# Mutating a nanobody against a thioredoxin-dependent peroxiredoxin

The target, a thioredoxin-dependent peroxiredoxin from Alphaproteobacteria: MMNEISLNDRLPSFSLEATILNTCSDKDMLGHWVVLFIYPKDNTTGCTRETKEFNERYSEFKSLGVKVFGLSKDTLASHISFSRKLDLHFSLISDPQTQLIRKLNAWKEKSMYGKKYMGAERSTFLIDKNLIVKNIWRKVKVGGHVDQIFDKCKELIL

The starting nanobody, numbered sequentially along its chain: QVQLVESGGGLVQAGGSLRLSCAASGYTYGDFIMGWFRQAPGKEREGVAAMYFISGSTLYADSVKGRFTISRDKGKNTVYLQMDSLKPEDTATYYCAADDGYGDESDFEHWGQGTQVTVSS

In silico complex, binder last:
């Protein structure tokens, strides 16, 4: 059985469509500290808040040498619209086939009012310059999360 | 953040009707799911009915389909549960809940205090 991705594992290889970059791969992350946040769906209240909070602090992440990427199963077209609405300064990665989301163990069975469905679990990965996972947050609650990520970046980078 | 206040519970005879209301306050940036759970004494909490507040899509537990109707008033930030053809087994504490919509029902972020519904035989 394959193990869940853990601290000090290498980020899985991928190549997916993304805003700004058009195509994003793990090679675009190599040589940079990276925050990769996984969220369920564009244009929902929680996902909008989380994305806006990362965007509001993007200059601070950039000053630490940290790139930020969002990841969801939404189409590129949806991401482009969402990115324009929020005036995002970082890329959103489109994973409609859940290729990367599954490799990151973030594709989970959920239940809503007696109906089961599969969905992305809100998660965040902190990845170093060699594509090594240095921290993982699972079942993320949005309130205070971006501040927590920034503090961890300072701890590990400074 | 979102605060939820339920009202409309009470005692009703079997076959009767009640209408629950849940008023929301707080800031929201986009669509979210808002609806109702219930818990009877000695039983696990179960989902009853919900809707995505902006888009209007609805979800119903099989046990209440055709008897309960969820609706909304965007101007009042309120969700309603119209409960018709009530049965004694509908007796429970009914909780309003809200979330960003793509989580698990066990992980709903915001909850009301609950309102009692008692259906006499």
């Amino acid at each position: 059985m394959m193990n869940e991705i853990s601290l000090n594992d290498r980020l899985p290889s991928f190549s997916l469509e993304a805003t700004i970059l058009n195509t994003c791969s793990d090679k675009d992350m190599l040589g940079h500290w990276v925050v990769l946040f996984i969220y369920p769906k564009d244009n929902t209240t929680g996902c909008t808040r989380e994305t806006k909070e990362f965007n509001e602090r993007y200059s601070e992440f950039k000053s630490l040498g940290v790139k930020v990427f969002g990841l969801s199963k939404d189409t590129l077209a949806s991401h482009i619209s969402f990115s324009r609405k929020l005036d995002l300064h970082f890329s959103l990665i489109s994973d409609p086939q859940t290729q990367l989301i599954r490799k990151l163990n973030a594709w989970k069975e959920k239940s809503m009012y007696g109906k089961k469905y599969m969905g992305a679990e809100r998660s965040t990965f902190l990845i170093d310059k060699n594509l090594i996972v240095k921290n993982i947050w699972r079942k993320v609650k949005v309130g205070g999360h971006v501040d927590q990520i920034f503090d961890k970046c300072k701890e590990l980078i400074l | 953040q979102v605060q939820l206040v339920e009202s409309g519970g009470g005692l009703v005879q079997a076959g009767g009707s009640l209408r629950l209301s849940c008023a929301a306050s707080g800031y929201t940036y986009g669509d979210f799911i808002m609806g109702w759970f219930r818990q009877a004494p000695g039983k696990e909490r179960e989902g009853v009915a919900a809707m995505y507040f902006i888009s209007g899509s609805t979800l119903y537990a099989d046990s209440v389909k055709g008897r309960f109707t969820i609706s909304r008033d965007k101007g009042k930030n309120t969700v309603y549960l119209q409960m018709d053809s009530l049965k004694p087994e509908d007796t429970a504490t009914y909780y309003c809940a809200a979330d960003d919509g793509y989580g698990d029902e066990s992980d709903f972020e915001h909850w009301g205090q609950g309102t009692q519904v008692t259906v006499s035989s």

Every structure and binding effect described here is computed, and none is measured.

1. In the starting nanobody, our first reference, CDR1 residue D31 pairs backbone to backbone with target N43 and T45, and CDR3 residue F108 rests on target M112 and Y113. What does D31N+F108L do? It brings a large predicted loss, with no reliable binding pose. The smaller leucine may cover M112 and Y113 poorly, but either mutation could be responsible.

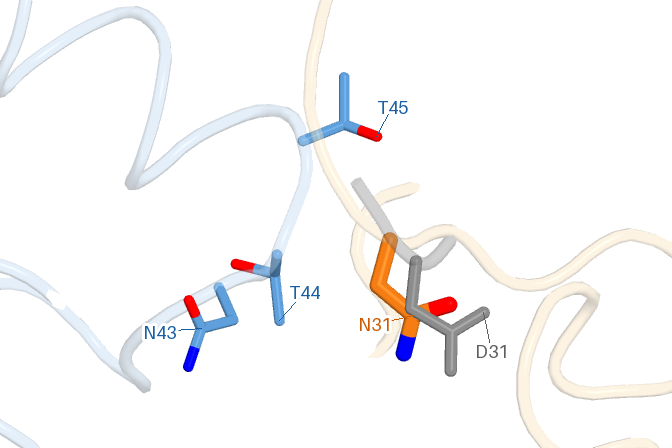
D31N overlaid on the reference pose near target N43, T44 and T45, with the old side chain gray, the new one orange and target residues blue. Throughout, dashed lines are the polar contacts of just the one model drawn; only those that persist from model to model count as bonds in the text.

2. I33 in CDR1 lies against target M112, while D100 in CDR3 touches target G46 and forms a salt bridge with R122. How does I33W+D100E fare? It is predicted to bind much worse, and no convincing complex forms. Tryptophan may be too bulky beside M112, though the longer acid could also contribute.

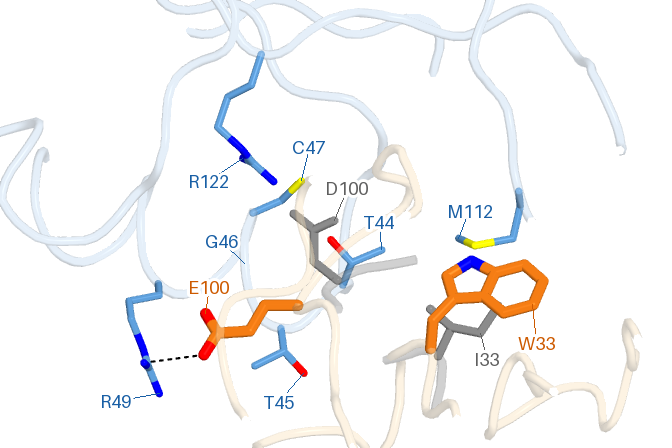
I33W+D100E, with target residues including G46, M112 and R122.

3. In CDR3, Y102 contacts target P40, K41 and T44 and hydrogen-bonds through its backbone to K110. D104 touches target K110 and bonds to the S111 backbone. What follows from Y102V+D104L? The predicted loss is large, leaving the pose uncertain. Neither new side chain can hydrogen-bond, which may matter on this polar surface.

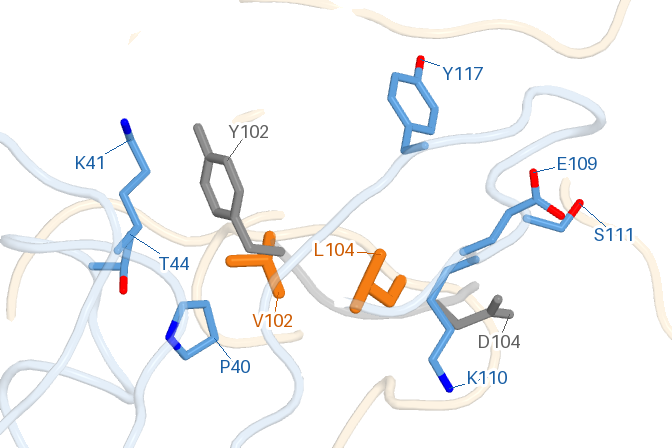
Y102V+D104L, with target residues including P40, K41, T44, K110 and S111.

4. Y29 in CDR1 leans on T48 and K52 of a target helix, and E105 in CDR3 runs along target S111, M112 and Y113. What happens with Y29Q+E105D? The pair gives a predicted gain and becomes the reference. Q29 still touches T48 and adds hydrogen bonds to K52 and, through its backbone, T45, although binder G30 and D31 each lose a bond to T45. D105 keeps the bonds to the S111 and Y113 backbones. A polar residue at 29 or a shorter acid at 105 may fit better, but the credit cannot be divided.

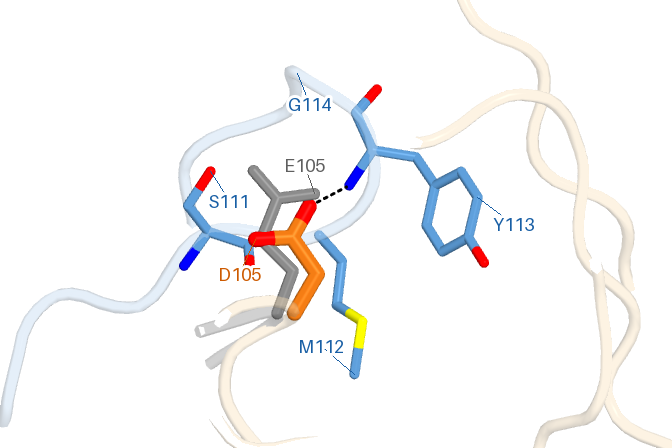
E105D, with target S111, M112, Y113 and G114.

5. Q29 now contacts target T45, T48 and K52, and G103 in CDR3 makes a backbone hydrogen bond to target Y117. What is the effect of Q29H+G103V? It is predicted to destabilize the complex severely, and no dependable pose remains. Branched valine may restrict a backbone shape that glycine allows, or histidine may substitute poorly for glutamine.

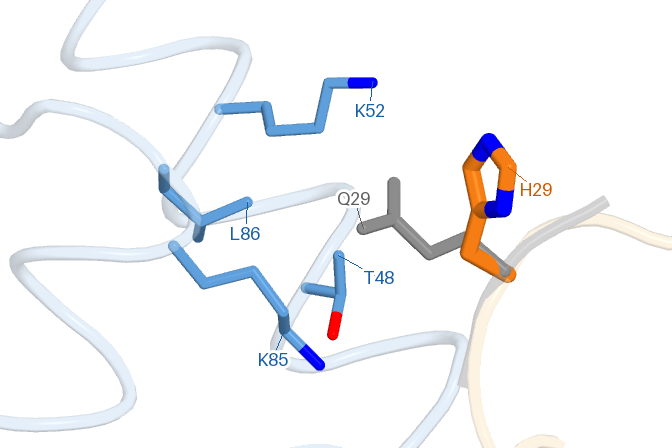
Q29H, with target T48, K52, K85 and L86.

6. Y102 touches target K41 and T44 and bonds through its backbone to K110 and Y117. How does Y102N compare? It is predicted to bind better and is carried forward. N102 gives up the ring's packing, keeps the K110 bond and hydrogen-bonds to target R122. Binder D100 loses its salt bridge to R122 but pairs with the target T45 backbone, while D104 and D105 gain contact with target K110 and S111. The small amide probably suits the arginine and lets CDR3 settle differently.

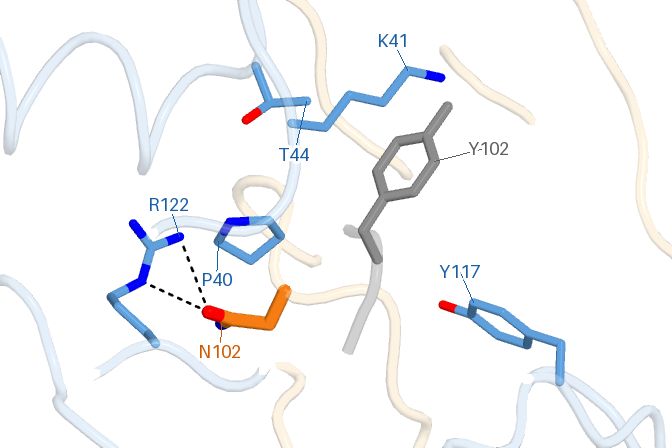
Y102N, with target P40, K41, T44, Y117 and R122.

7. F32 in CDR1 only grazes target T45. What does F32A change? The result is a predicted loss. Alanine also grazes T45, but binder D31 and D100 both lose their backbone pairing with it. The ring probably supports the nanobody's loops, a role its own target contacts would not reveal.

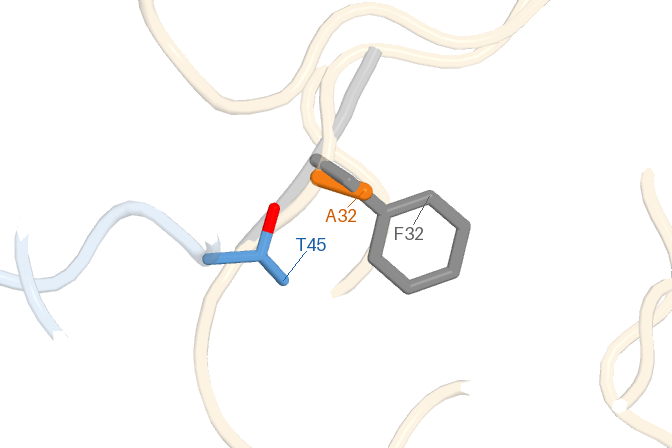
F32A, with target T45.

8. D105 lies along target S111, M112 and Y113, bonding to the backbones of S111 and Y113. Where does D105E lead? It is predicted to bind far worse, with no trustworthy pose. The charge is unchanged, so the extra methylene seems to fit poorly in this version of CDR3.

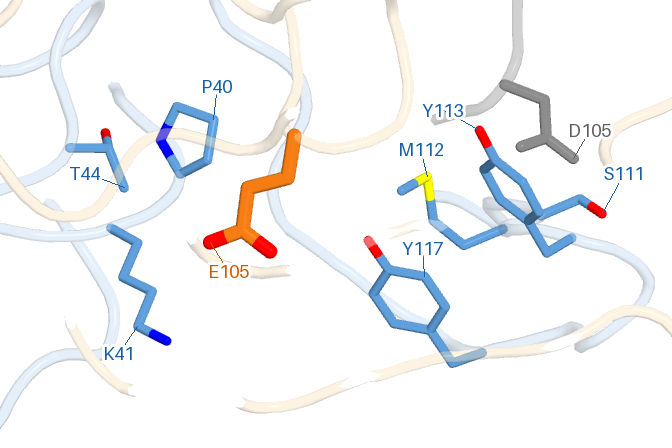
D105E overlaid on the reference pose, with target residues including S111, M112 and Y113.

9. N102 bonds to target K110 and R122, and D105 follows target S111 to Y113. What about N102Y+D105E, which restores both starting residues? This is a predicted loss, though a pose does form. Y102 returns to P40, K41 and T44, and E105 bonds to the S111 and Y113 backbones. Binder D100 regains its R122 salt bridge but loses backbone pairing with target T45 and G46, which may be worth more. Glutamate apparently fits more easily alongside Y102 than N102, suggesting that the two positions are coupled.

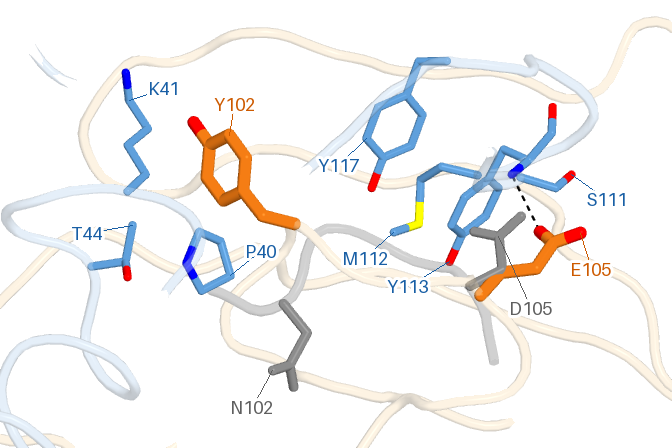
N102Y+D105E, with target residues including P40, K41, T44, S111 and Y113.

10. D31 pairs with the target backbone at N43 and T45, while S106 in CDR3 has no lasting target contact. How does D31E+S106K turn out? It is predicted to stabilize the complex and becomes the reference. E31 keeps both pairings and adds contact with T44, and K106 hydrogen-bonds to target S111. Binder D107 loses a salt bridge to target K141. The added reach of either side chain may explain the gain.

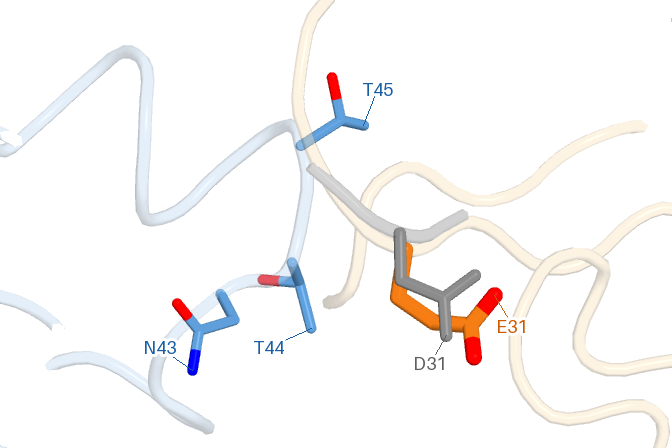
D31E, with target N43, T44 and T45.

11. T28 in CDR1 just brushes target T45, and D104 touches target K110 and bonds to the S111 backbone. What comes of T28S+D104Y? The variant is predicted to bind worse. S28 has no stable contact, and Y104 lies against K110 and S111 without the hydrogen bond. Binder Q29 also loses its bond to T45, and framework D62 its salt bridge to target K115. An acid probably suits the lysine's surroundings better than a ring, although T28S may share the blame.

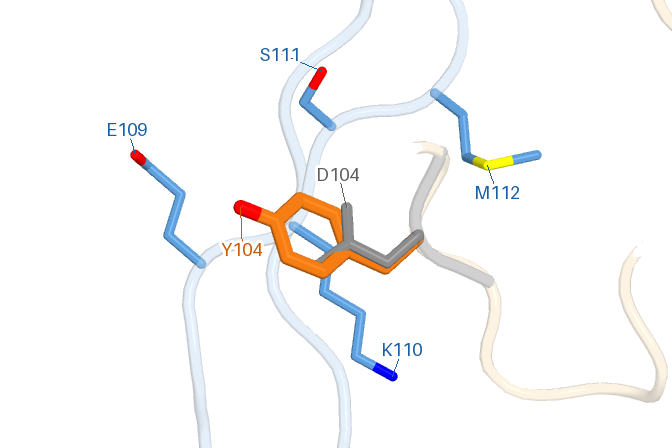
D104Y, with target E109, K110, S111 and M112.

12. G30 in CDR1 makes only faint contact with target N43, T44 and T45, and D100 pairs with the backbone of target T45 and G46. What does G30Y+D100E do? Predicted binding is about the same, so the reference stays. Y30 covers N43, T45 and T48 and bonds through its backbone to T45. E100 keeps the pairing and forms a salt bridge with target R49. Binder Q29, however, loses T45 and T48, which may cancel these additions. Since E100 is tolerated here, I33W looks the likelier problem in step 2.

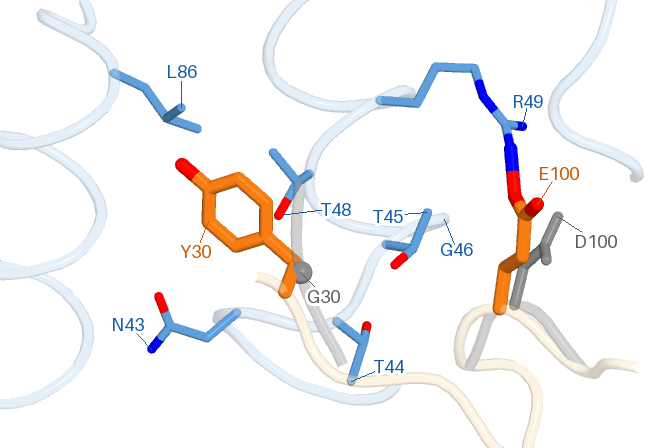
G30Y+D100E, with target residues including N43, T45, G46, T48 and R49.

13. With G30 still skimming target N43 to T45, how does G30P fare? A large predicted loss follows. P30 touches N43, but neighboring Q29 loses its backbone bond to target T45. That bond also vanished in step 12 at no net cost, so proline's rigid backbone, with no amide hydrogen, is probably the deeper problem.

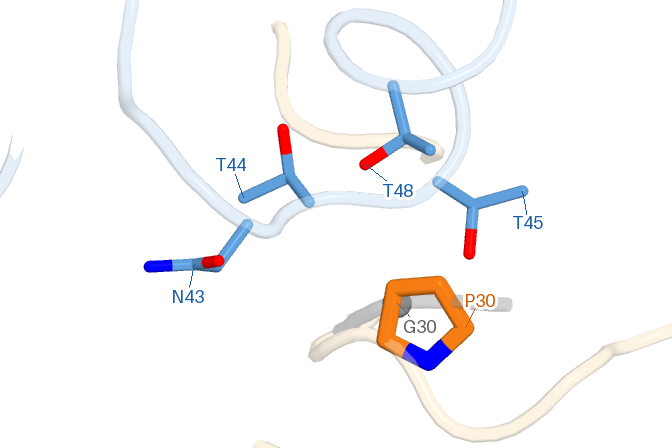
G30P, with target N43, T44, T45 and T48.

14. Q29 bonds through its backbone to target T45 and touches T48, while the G103 backbone bonds to target Y117. What happens with Q29L+G103D? It is predicted to destabilize the complex. Both bonds survive, and L29 even adds packing against target T45 and R49, so the contacts do not explain the loss. Aspartate may strain the loop at 103, or leucine may suit the polar helix less well.

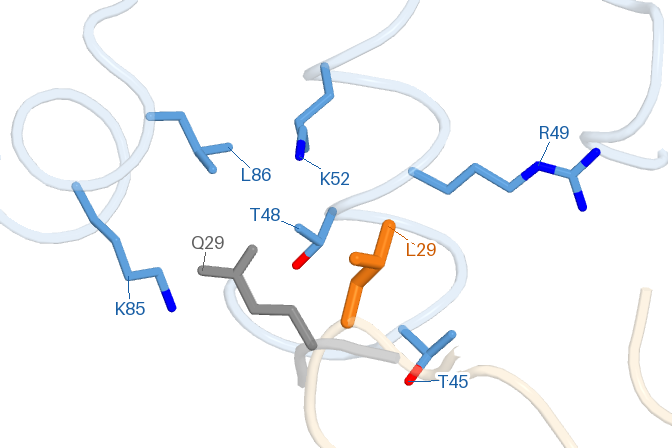
Q29L, with target residues including T45, T48, R49 and K52.

15. G101 in CDR3 lightly touches target P40, T44 and R122, and N102 bonds to target K110 and R122. What is the effect of G101F+N102A? The pair is predicted to bind much worse. F101 presses on target K41 and T44, while A102 keeps only the backbone bond to K110. Binder D100, D104 and D62 lose bonds to target T45, S111 and K115, respectively. The ring may displace CDR3, the missing R122 bond may loosen it, or both.

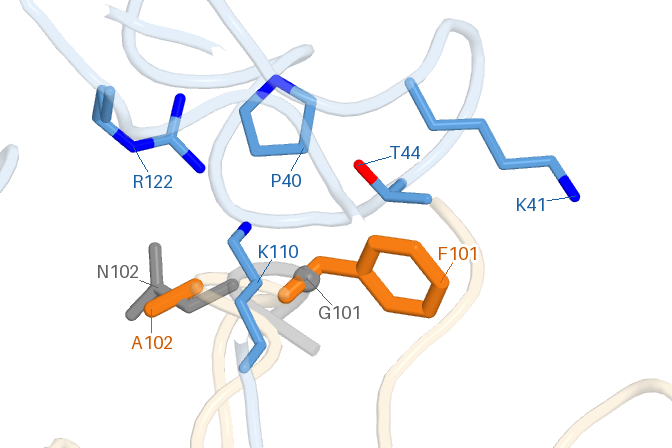
G101F+N102A, with target P40, K41, T44, K110 and R122.

16. D105 hydrogen-bonds to target S111 and the Y113 backbone and lies against M112. How does D105L compare? It produces a large predicted loss and no credible pose. Leucine resembles aspartate in shape but cannot accept hydrogen bonds, so polar atoms seem necessary here, even beside a methionine.

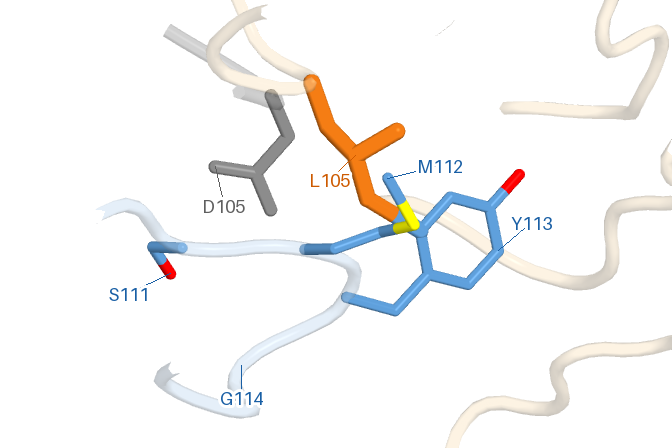
D105L, with target S111, M112, Y113 and G114.

17. L59 in CDR2 rests on target M112 and Y113, and D100 pairs with the target T45 and G46 backbone. Where does L59M+D100H lead? It is predicted to destabilize the complex greatly. M59 keeps the same partners. H100 still pairs with G46 and hydrogen-bonds to T45, but the backbone pairing with T45 is gone, as is binder Q29's bond to it. Histidine may fit poorly at the helix's start, though the methionine cannot be cleared.

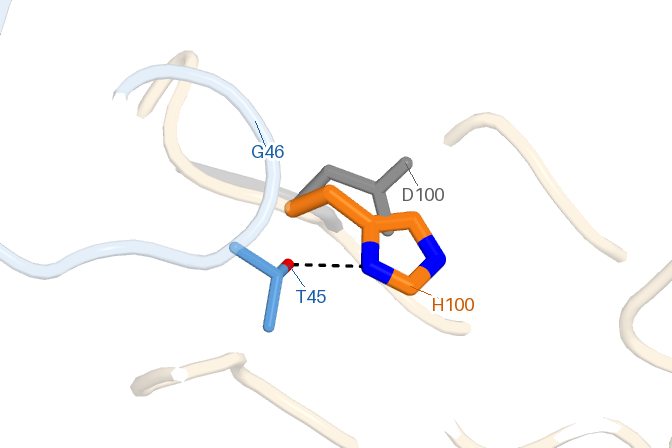
D100H, with target T45 and G46.

18. Y52 in CDR2 makes no persistent target contact, while D105 holds target S111 to Y113. What does Y52R+D105L do? It is predicted to bind far worse, with the pose unresolved. D105L alone does the same in step 16, so this says little about the arginine.

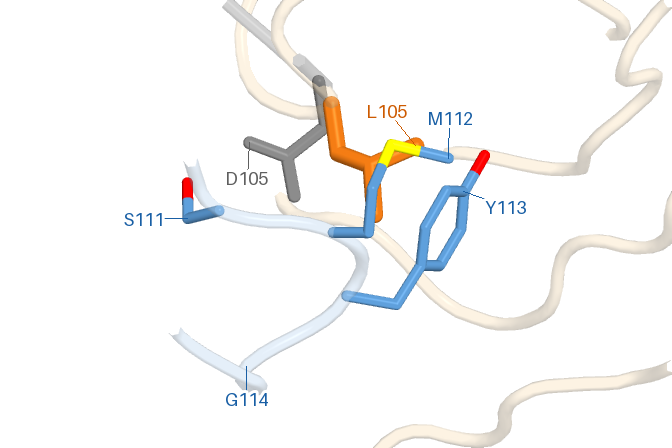
D105L overlaid on the reference pose, with target S111, M112, Y113 and G114.

The best design is the reference from step 10, carrying Y29Q+D31E+Y102N+E105D+S106K. It has a confidently modelled interface and is predicted to bind far better than the start.

Its sequence is: QVQLVESGGGLVQAGGSLRLSCAASGYTQGEFIMGWFRQAPGKEREGVAAMYFISGSTLYADSVKGRFTISRDKGKNTVYLQMDSLKPEDTATYYCAADDGNGDDKDFEHWGQGTQVTVSS

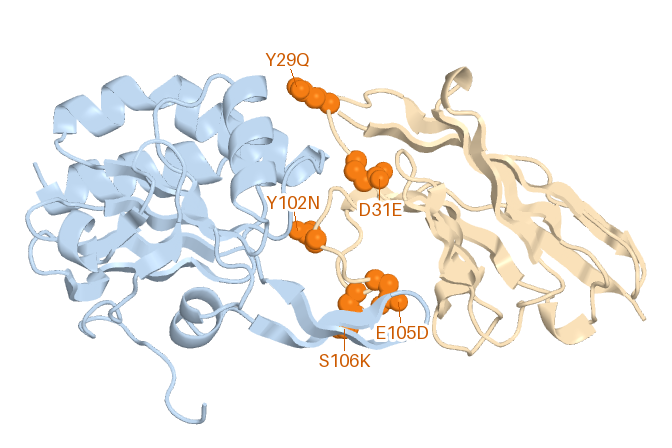
The final complex, with the target pale blue, the nanobody pale orange and side chains that differ from the start as orange spheres.

The predictions favor a binder that hydrogen-bonds to two stretches of this target's backbone. At target N43 to G46, binder Q29, E31 and D100 make the bonds through their own backbones, apparently supported by F32. Either acid seems acceptable at 100. Along target K110 to Y113, the favored side chains are polar: aspartate at 104 and especially 105, asparagine at 102 reaching target R122, and lysine at 106 reaching S111. Binder G103 bonds to target Y117, and D62 pairs with target K115. Target M112 and Y113 are covered by the nonpolar side chains of binder I33, F37, A50, L59 and F108.

The clearest things to avoid, going by the predictions, are proline at binder position 30, alanine at 32, leucine at 105, and glutamate at 105 alongside N102. Bulk at 33 or 101, histidine at 100, and replacement of G103 or D104 are also suspect, though each appears only in paired mutations. Across these models, preserving backbone hydrogen bonds and loop shape seems to matter more than adding packing or keeping any one salt bridge.